# Mutations in a minibinder against an HK97 gp10 family phage protein

A tryptophan near the C-terminus stood out in the binding site of the target, an HK97 gp10 family phage protein from Bacillota. It belonged to a largely hydrophobic helical surface beside an exposed strand edge. The 80-residue minibinder met this site with two helices and a β-hairpin.

Target sequence: MSEMADRVQEVIDRKIAGSYALLEDWAGTLEGYAKENAPWTDRTANARQGLNGGVEVYDNHFVLYLAHGVEYGIWLEIAHGGNYAIIRPTFDAHMSRIRNTVHEYWSD

Starting binder sequence: SKAEARVLRLARRSFEKFSQKREGDRIEIYLGPPPDAEDATELEKRARALAEKLSGKLTLDSYSKAFIQLAAEEVEAEEN

The two are predicted to dock like this:
């Protein structure tokens, strides 16, 4: 009984760790997409180069994020009635694929 | 073993039911049934309650330990 539960737990723990790795891969993809598709031009490229994606691990969930690396990034996101936004559109464009990738991984 | 494979299958099916919360610049991804899921199985509901009781909070770790314990007990009962 407890040996079987331990073996199952090891498999599940490996799947959870793999889910983190899949999300880290997605963070890189989202970052690249956002940098390529940001609708603004920046003579120094500081705002574009400052876009970064990542994954943070909490007790009960993962956070897949995409953030502006410069202080004025929030202004870009809301500027011109949202026409300069890139973070929300990037997530909108990828959400179904992220969901499917995680589901396929857990399904074997 | 057959029991082990069955417990593993039950656990995998529970964890593939993940949920997401979008908050502007991020997506929070919870593995396992959402807190409000109307389609949570009885086993999933019991696992949440047990995880909270044993560890004081619901985490990926506490939920998976509780779920696997309860699933193993249920599979053993079926084999008797």
């Amino acid at each position: 009984m407890s040996e079987m539960a331990d073996r199952v737990q090891e498999v599940i723990d490996r799947k959870i760790a793999g889910s983190y790795a899949l999300l880290e891969d997605w963070a890189g993809t989202l970052e690249g997409y956002a940098k390529e598709n940001a609708p603004w031009t920046d003579r120094t490229a500081n705002a574009r180069q400052g876009l970064n994606g990542g994954v943070e691990v909490y007790d009960n969930h993962f956070v897949l994020y995409l953030a502006h690396g410069v202080e004025y990034g929030i202004w870009l996101e809301i500027a011109h009635g949202g026409n300069y936004a890139i973070i929300r559109p990037t997530f909108d464009a990828h959400m179904s694929r992220i969901r499917n990738t995680v589901h396929e991984y857990w399904s074997d | 073993s057959k029991a082990e494979a069955r417990v593993l299958r039950l656990a995998r099916r529970s964890f593939e039911k993940f949920s997401q919360k979008r908050e502007g610049d991020r997506i929070e991804i919870y593995l396992g049934p959402p807190p409000d899921a109307e389609d949570a199985t009885e086993l999933e509901k019991r696992a949440r309650a047990l995880a909270e009781k044993l560890s004081g909070k619901l985490t990926l770790d506490s939920y998976s330990k509780a779920f696997i314990q309860l699933a193993a007990e249920e599979v053993e009962a079926e084999e008797n």

All structures and binding outcomes here were predictions, with no experimental measurements behind them. Each mutant was compared with the working design, the best sequence up to that point.

## Phe18 to Arg

Mutating binder Phe18 to Arg left predicted affinity about unchanged. In the loop after helix 1, the phenyl ring had rested against target Arg99 and Val102, whereas arginine found no lasting partner. The contacts did not explain why this loss was tolerated. Phe18 was retained.

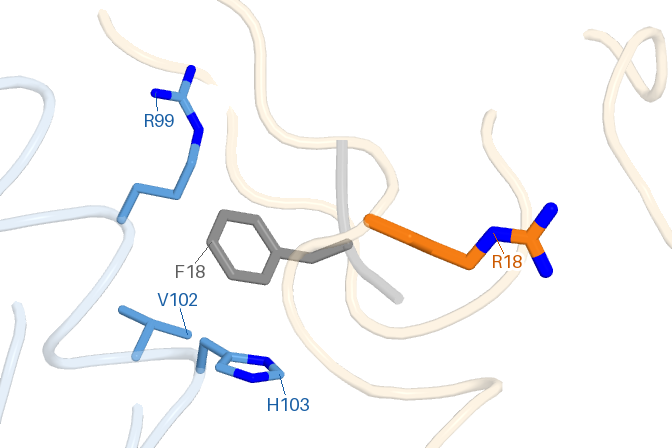
Binder Phe18 to Arg, with the old side chain in gray, the new one in orange, and target Arg99, Val102 and His103 in blue. These views use one predicted model apiece and draw its polar contacts as dashes; some don't hold up in repeat predictions, and the text doesn't count them.

## Leu8 to Pro, Arg26 to Ser and Leu60 to Phe

The binder mutant combining Leu8 to Pro, Arg26 to Ser and Leu60 to Phe ranked far lower. Leu8 had touched target Val8, Val11 and Ile12, Arg26 had lain across target Val63 and Tyr65, and Leu60 had met the target's Asp59 loop. The mutant could not be placed reliably on the target and was dropped. Proline may have disrupted helix 1, but its effect was not isolated.

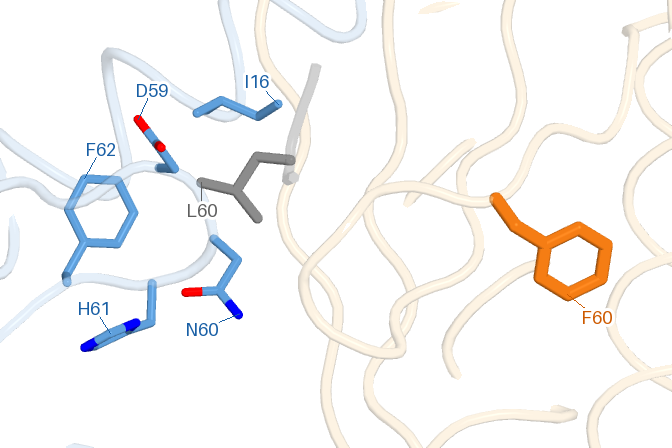
Binder Leu60 to Phe, with the mutant laid onto the earlier pose, near target Ile16, Asp59, Asn60, His61 and Phe62.

## Arg26 to Phe

Binder Arg26 to Phe was computed to be roughly neutral. From strand 2, the ring covered target Val63 and Tyr65, just as arginine had. This suggested that either an aromatic ring or arginine's aliphatic stem could supply the packing. The working design kept Arg26.

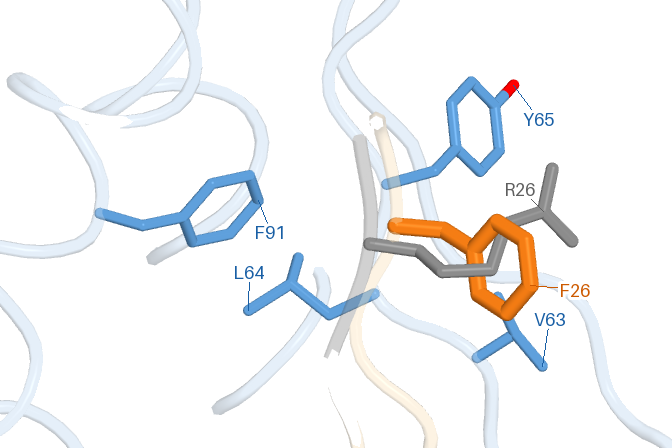
Binder Arg26 to Phe beside target Val63, Leu64, Tyr65 and Phe91.

## Ile68 to His

With binder Ile68 mutated to His, predicted affinity decreased. Both side chains reached from helix 3 to target Ala5, Val8, Gln9 and Ile12. The polar imidazole probably suited this mostly nonpolar patch less well than a branched hydrocarbon did. Ile68 stayed.

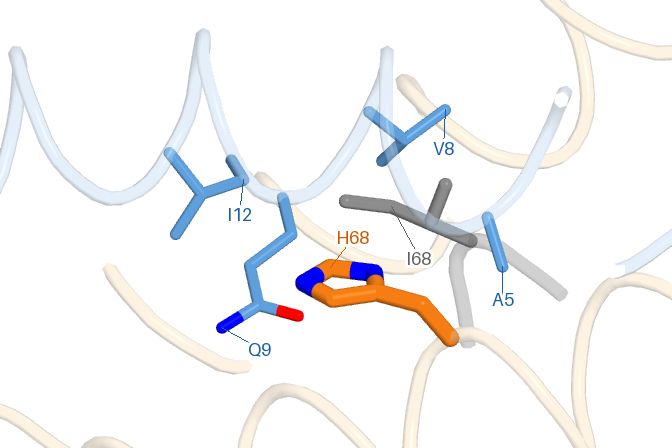
Binder Ile68 to His against target Ala5, Val8, Gln9 and Ile12.

## Val7 to Tyr

Val7 to Tyr, in binder helix 1, was predicted to impair binding. Tyrosine kept valine's contacts with target Met4 and Val8, but nearby binder Glu4 stopped packing against target Arg7. The bulky ring may have disturbed the fit between the helices. Binder Asp61 also moved away from the like charge of target Asp13, apparently without making up the cost. The mutation was set aside.

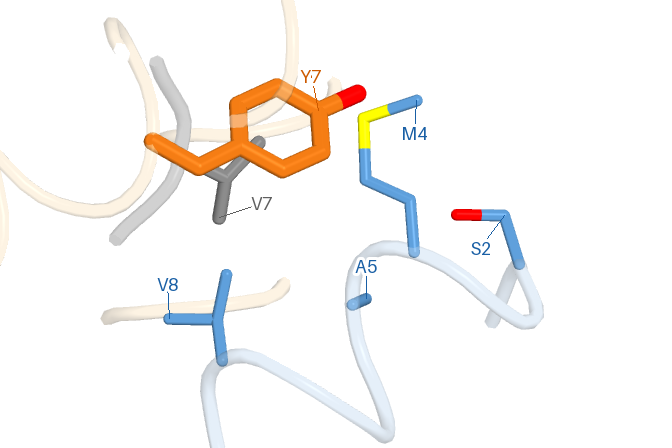
Binder Val7 to Tyr near target Ser2, Met4, Ala5 and Val8.

## Arg12 to Gln

Changing binder Arg12 to Gln increased predicted affinity. Arginine, on helix 1, had formed a salt bridge with target Asp108 but also sat near the positive charge of target Lys15. Glutamine gave up both interactions and settled against target Trp106, while binder Arg22 gained packing with target Arg88. Relief of repulsion and the new packing plausibly outweighed the lost salt bridge. This mutant became the working design.

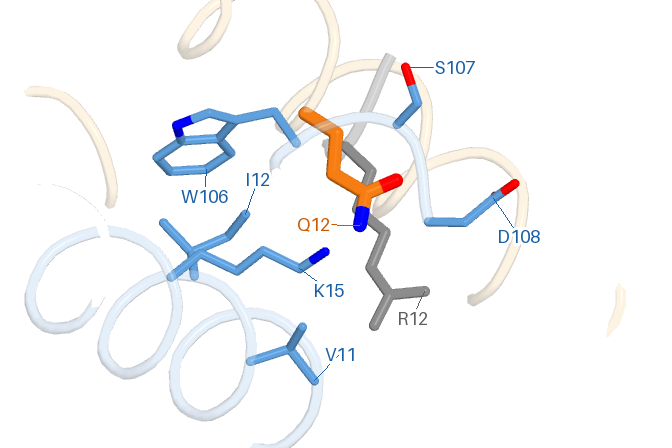
Binder Arg12 to Gln among target residues including Lys15, Trp106 and Asp108.

## Glu4 to Phe

The binder Glu4 to Phe mutant ranked about level with the working design. On helix 1, phenylalanine still touched target Met4 and Arg7 and added Val8, but it could not form the salt bridge to Arg7. Binder Arg22 and Ala72 also lost packing with target Arg88 and Met1, respectively. Gains and losses seemed to cancel, and Glu4 was kept.

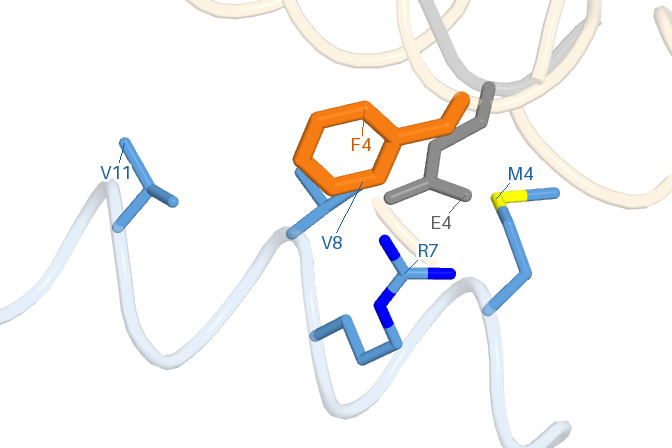
Binder Glu4 to Phe beside target Met4, Arg7, Val8 and Val11.

## Phe18 to Leu, Asp25 to Asn and Ala72 to Val

Together, binder Phe18 to Leu, Asp25 to Asn and Ala72 to Val were computed to be favorable. In the working design's model, Phe18 had touched target Met95, Ile98 and Arg99; leucine exchanged Ile98 for Val102. In the hairpin turn, Asn25 kept aspartate's contact with target Ile74 and added hydrogen bonds to the backbone of target His68. On helix 3, Val72 met target Met4, where alanine had met Met1.

Elsewhere, binder Ala3, Glu16 and Leu31 gained packing, while Gln20 and Arg22 lost some. A better anchored turn or a closer hydrophobic fit could have contributed, but no single mutation could be credited. All three were carried forward.

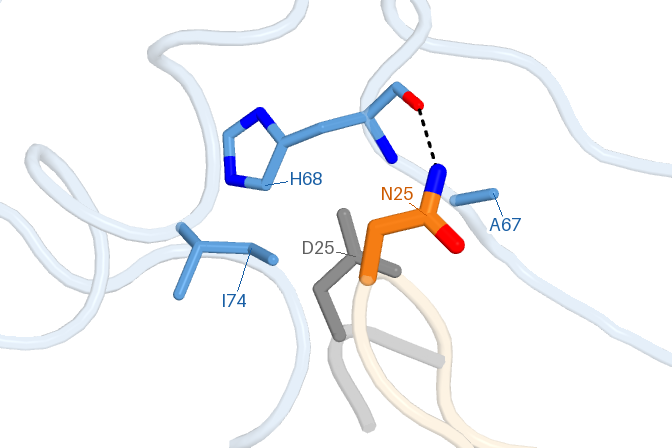
Binder Asp25 to Asn next to target Ala67, His68 and Ile74.

## Ile27 to Arg

Ile27 to Arg, in binder strand 2, was predicted to improve binding. Even before this mutation, the modelled strand pairing had shifted, placing the backbone of position 27 opposite target Leu66 instead of Leu64. Arginine preserved that hydrogen bonding and the packing with target Arg88 and Phe91, but lost Ile87 and brought a like charge near Arg88.

These local contacts did not explain the result. The benefit may have arisen nearby, where binder Leu18 gained a backbone hydrogen bond to target Arg99, and binder Gln20 and Ile29 gained packing with target Met95 and Leu64, respectively. Arg27 joined the working design.

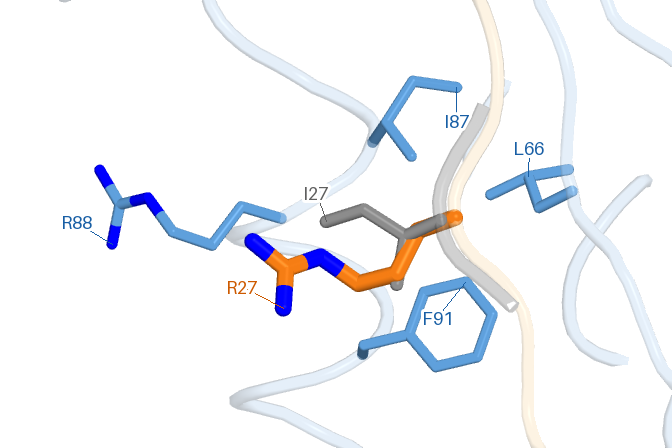
Binder Ile27 to Arg among target Leu66, Ile87, Arg88 and Phe91.

## Pro33 to Tyr, Leu58 to Ala and Ser64 to Lys

Combining binder Pro33 to Tyr, Leu58 to Ala and Ser64 to Lys sharply decreased predicted affinity. In the binder's loops, Tyr33 reached target Asn60 and His61, where proline had only grazed Asn60, while Ala58 lost leucine's packing and backbone hydrogen bond with Asn60. On helix 3, Lys64 replaced serine's hydrogen bond to target Gln9 with broader packing and a salt bridge to target Asp13. The added contacts apparently failed to offset looser anchoring or crowding, although the causes could not be separated. None of the mutations was kept.

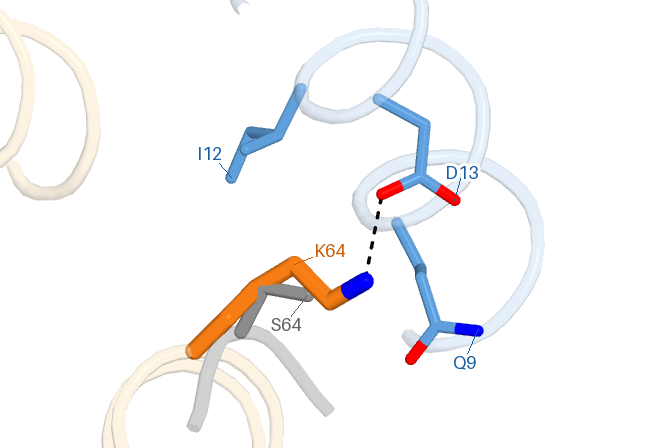
Binder Ser64 to Lys facing target Gln9, Ile12 and Asp13.

## Phe15 to Met

Binder Phe15 to Met made little difference to predicted binding. Methionine extended from helix 1 to the same target residues as the ring had: Ile12, Ile16 and Trp106. A flexible nonpolar chain seemed an adequate substitute for an aromatic one. Phe15 remained in place.

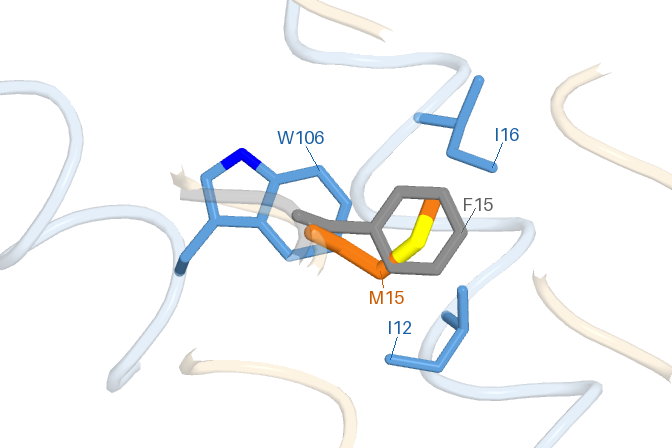
Binder Phe15 to Met against target Ile12, Ile16 and Trp106.

## Leu18 to Ile

The binder Leu18 to Ile mutant ranked lower. Isoleucine held on to target Arg99 and Val102 but lost Met95, Ile98 and the backbone hydrogen bond to Arg99. Branching closer to the backbone may have shortened its reach or altered the loop. Since arginine had been tolerated here in the starting design, this sensitivity probably depended on the surrounding interface. Leu18 was retained.

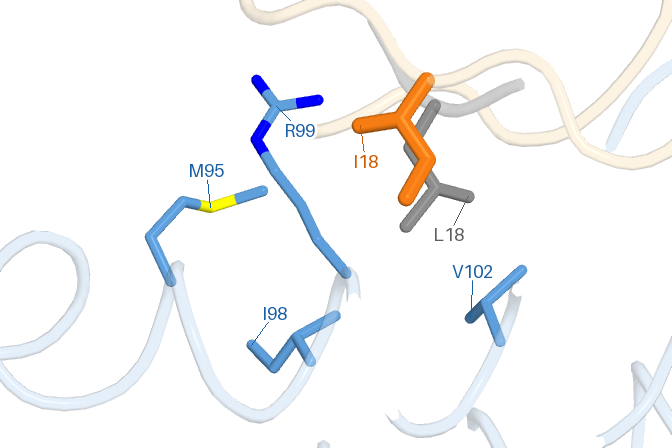
Binder Leu18 to Ile near target Met95, Ile98, Arg99 and Val102.

## Arg26 to Lys, Glu28 to Asp and Lys65 to Gln

As a set, binder Arg26 to Lys, Glu28 to Asp and Lys65 to Gln were computed to be strongly unfavorable. On strand 2, Lys26 kept arginine's salt bridge to target Glu56 and its contact with Tyr65 but lost Ala67, and Asp28 still touched target Val63. Binder position 65 only brushed target Gln9 in either form.

Farther away, binder Asn25 and Leu58 lost backbone hydrogen bonds to target His68 and Asn60, respectively. These conservative mutations may jointly have unsettled both ends of the strand pairing, and they were discarded.

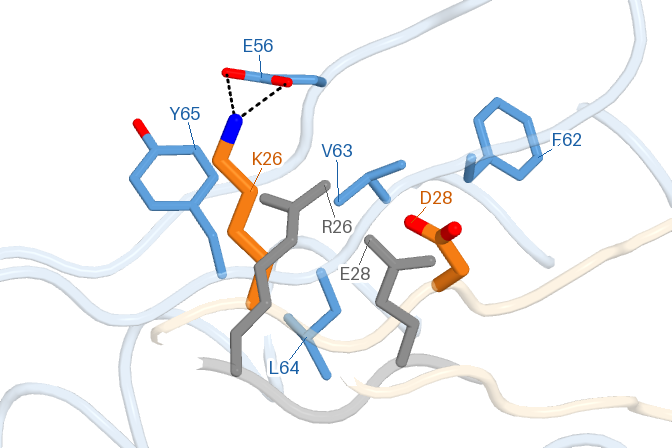
Binder Arg26 to Lys and Glu28 to Asp, with the old binder laid onto the new pose, near target Glu56, Val63 and Tyr65.

## Phe15 to Tyr

When binder Phe15 was mutated to Tyr, predicted affinity decreased steeply. The ring still lay against target Ile12, Ile16 and Trp106, although binder Leu58 lost its hydrogen bond to target Asn60. With phenylalanine and methionine both accepted, the likely cost was placing a hydroxyl in a nonpolar pocket without a hydrogen-bonding partner. The working design was unchanged.

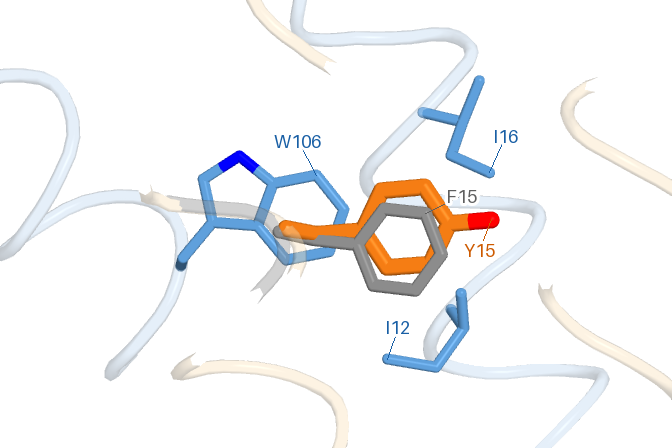
Binder Phe15 to Tyr against target Ile12, Ile16 and Trp106.

## Ala11 to Met

Ala11 to Met, in binder helix 1, left the ranking essentially unchanged. Methionine kept alanine's contact with target Ile12 and also reached Trp106. However, binder Phe15 lost target Ile12, binder Glu16 lost target Trp106, and binder Gln12 moved its hydrogen bonding to target His103. The larger side chain appeared mainly to redistribute contacts and was not adopted.

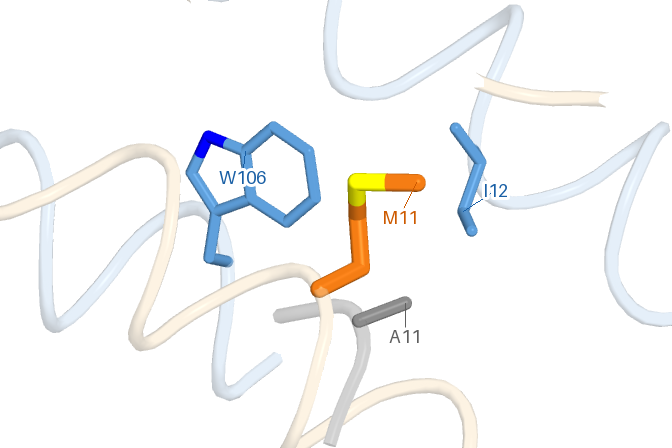
Binder Ala11 to Met beside target Ile12 and Trp106.

## Glu4 to Arg, Leu18 to Arg and Leu60 to Val

The combination of binder Glu4 to Arg, Leu18 to Arg and Leu60 to Val was predicted to impair binding severely. Arg4 remained against target Met4 and Arg7 but lost the salt bridge. Arg18 maintained none of leucine's contacts with the target helix around Arg99. Val60 kept the backbone bond to target Asp59 but traded His61 and Phe62 for Ile16. Any of these losses could have contributed, and the mutant was dropped.

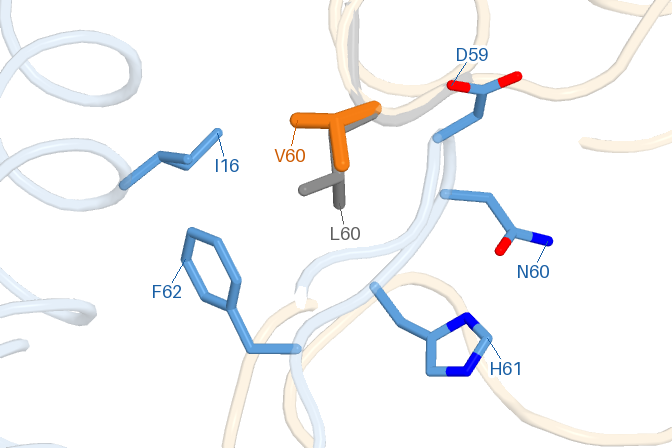
Binder Leu60 to Val near target Ile16, Asp59, Asn60, His61 and Phe62.

## Asn25 to Tyr

Binder Asn25 to Tyr was computed to be unfavorable. Backbone pairing with target His68 survived, but packing moved from His68 to Ala67, and the hydrogen bond to the backbone of target Ile74 disappeared. The compact amide probably matched the exposed backbone here better than a large ring did. Asn25 stayed.

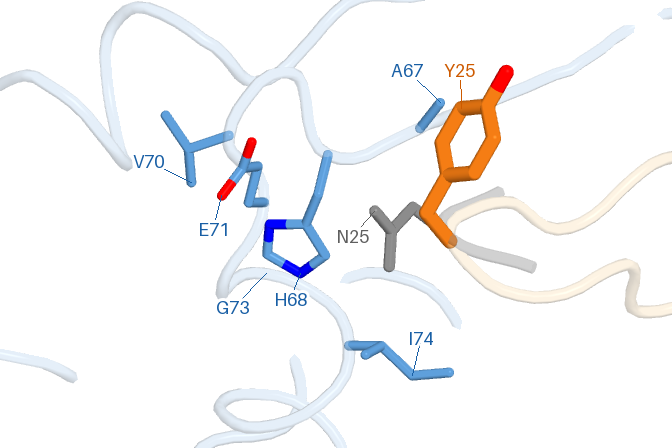
Binder Asn25 to Tyr among target residues including Ala67, His68 and Ile74.

## The final design

The best design overall carried Arg12 to Gln, Phe18 to Leu, Asp25 to Asn, Ile27 to Arg and Ala72 to Val. It ranked far higher than the starting design, and its interface was predicted with confidence.

Final binder sequence: SKAEARVLRLAQRSFEKLSQKREGNRREIYLGPPPDAEDATELEKRARALAEKLSGKLTLDSYSKAFIQLAVEEVEAEEN

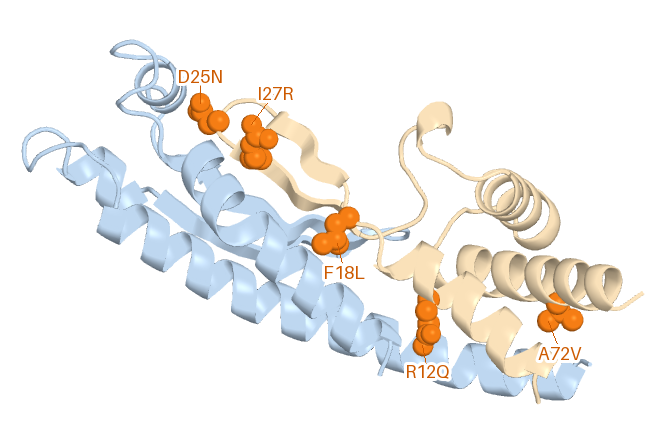
The whole final complex, with the target in pale blue, the binder in pale orange and the side chains that differ from the start as orange spheres.

## What the target wanted from a binder

The predictions favored nonpolar side chains against the target's first helix, supplied by binder Val7, Leu8, Ala11, Phe15 and Ile68. Beside target Trp106, binder position 15 accepted phenylalanine or methionine, and position 12 did better with neutral glutamine than with arginine. In the following loop, leucine at position 18 covered target Met95, Ile98, Arg99 and Val102 more fully than isoleucine did.

Along the strand edge, the favored model paired the backbones of binder Asn25, Arg27, Ile29 and Leu31 with target His68, Leu66, Leu64 and Phe62, respectively, while binder Leu58 and Leu60 held the target's Asp59–Asn60 loop. A small amide suited binder position 25, and arginine outranked isoleucine at 27 despite a nearby positive charge.

The predictions argued against tyrosine at binder positions 7, 25 and especially 15, against histidine at 68, and against combinations that loosened the backbone hydrogen bonds. Larger hydrophobic side chains at binder positions 4 and 11 touched more of the target but brought no clear gain in predicted affinity.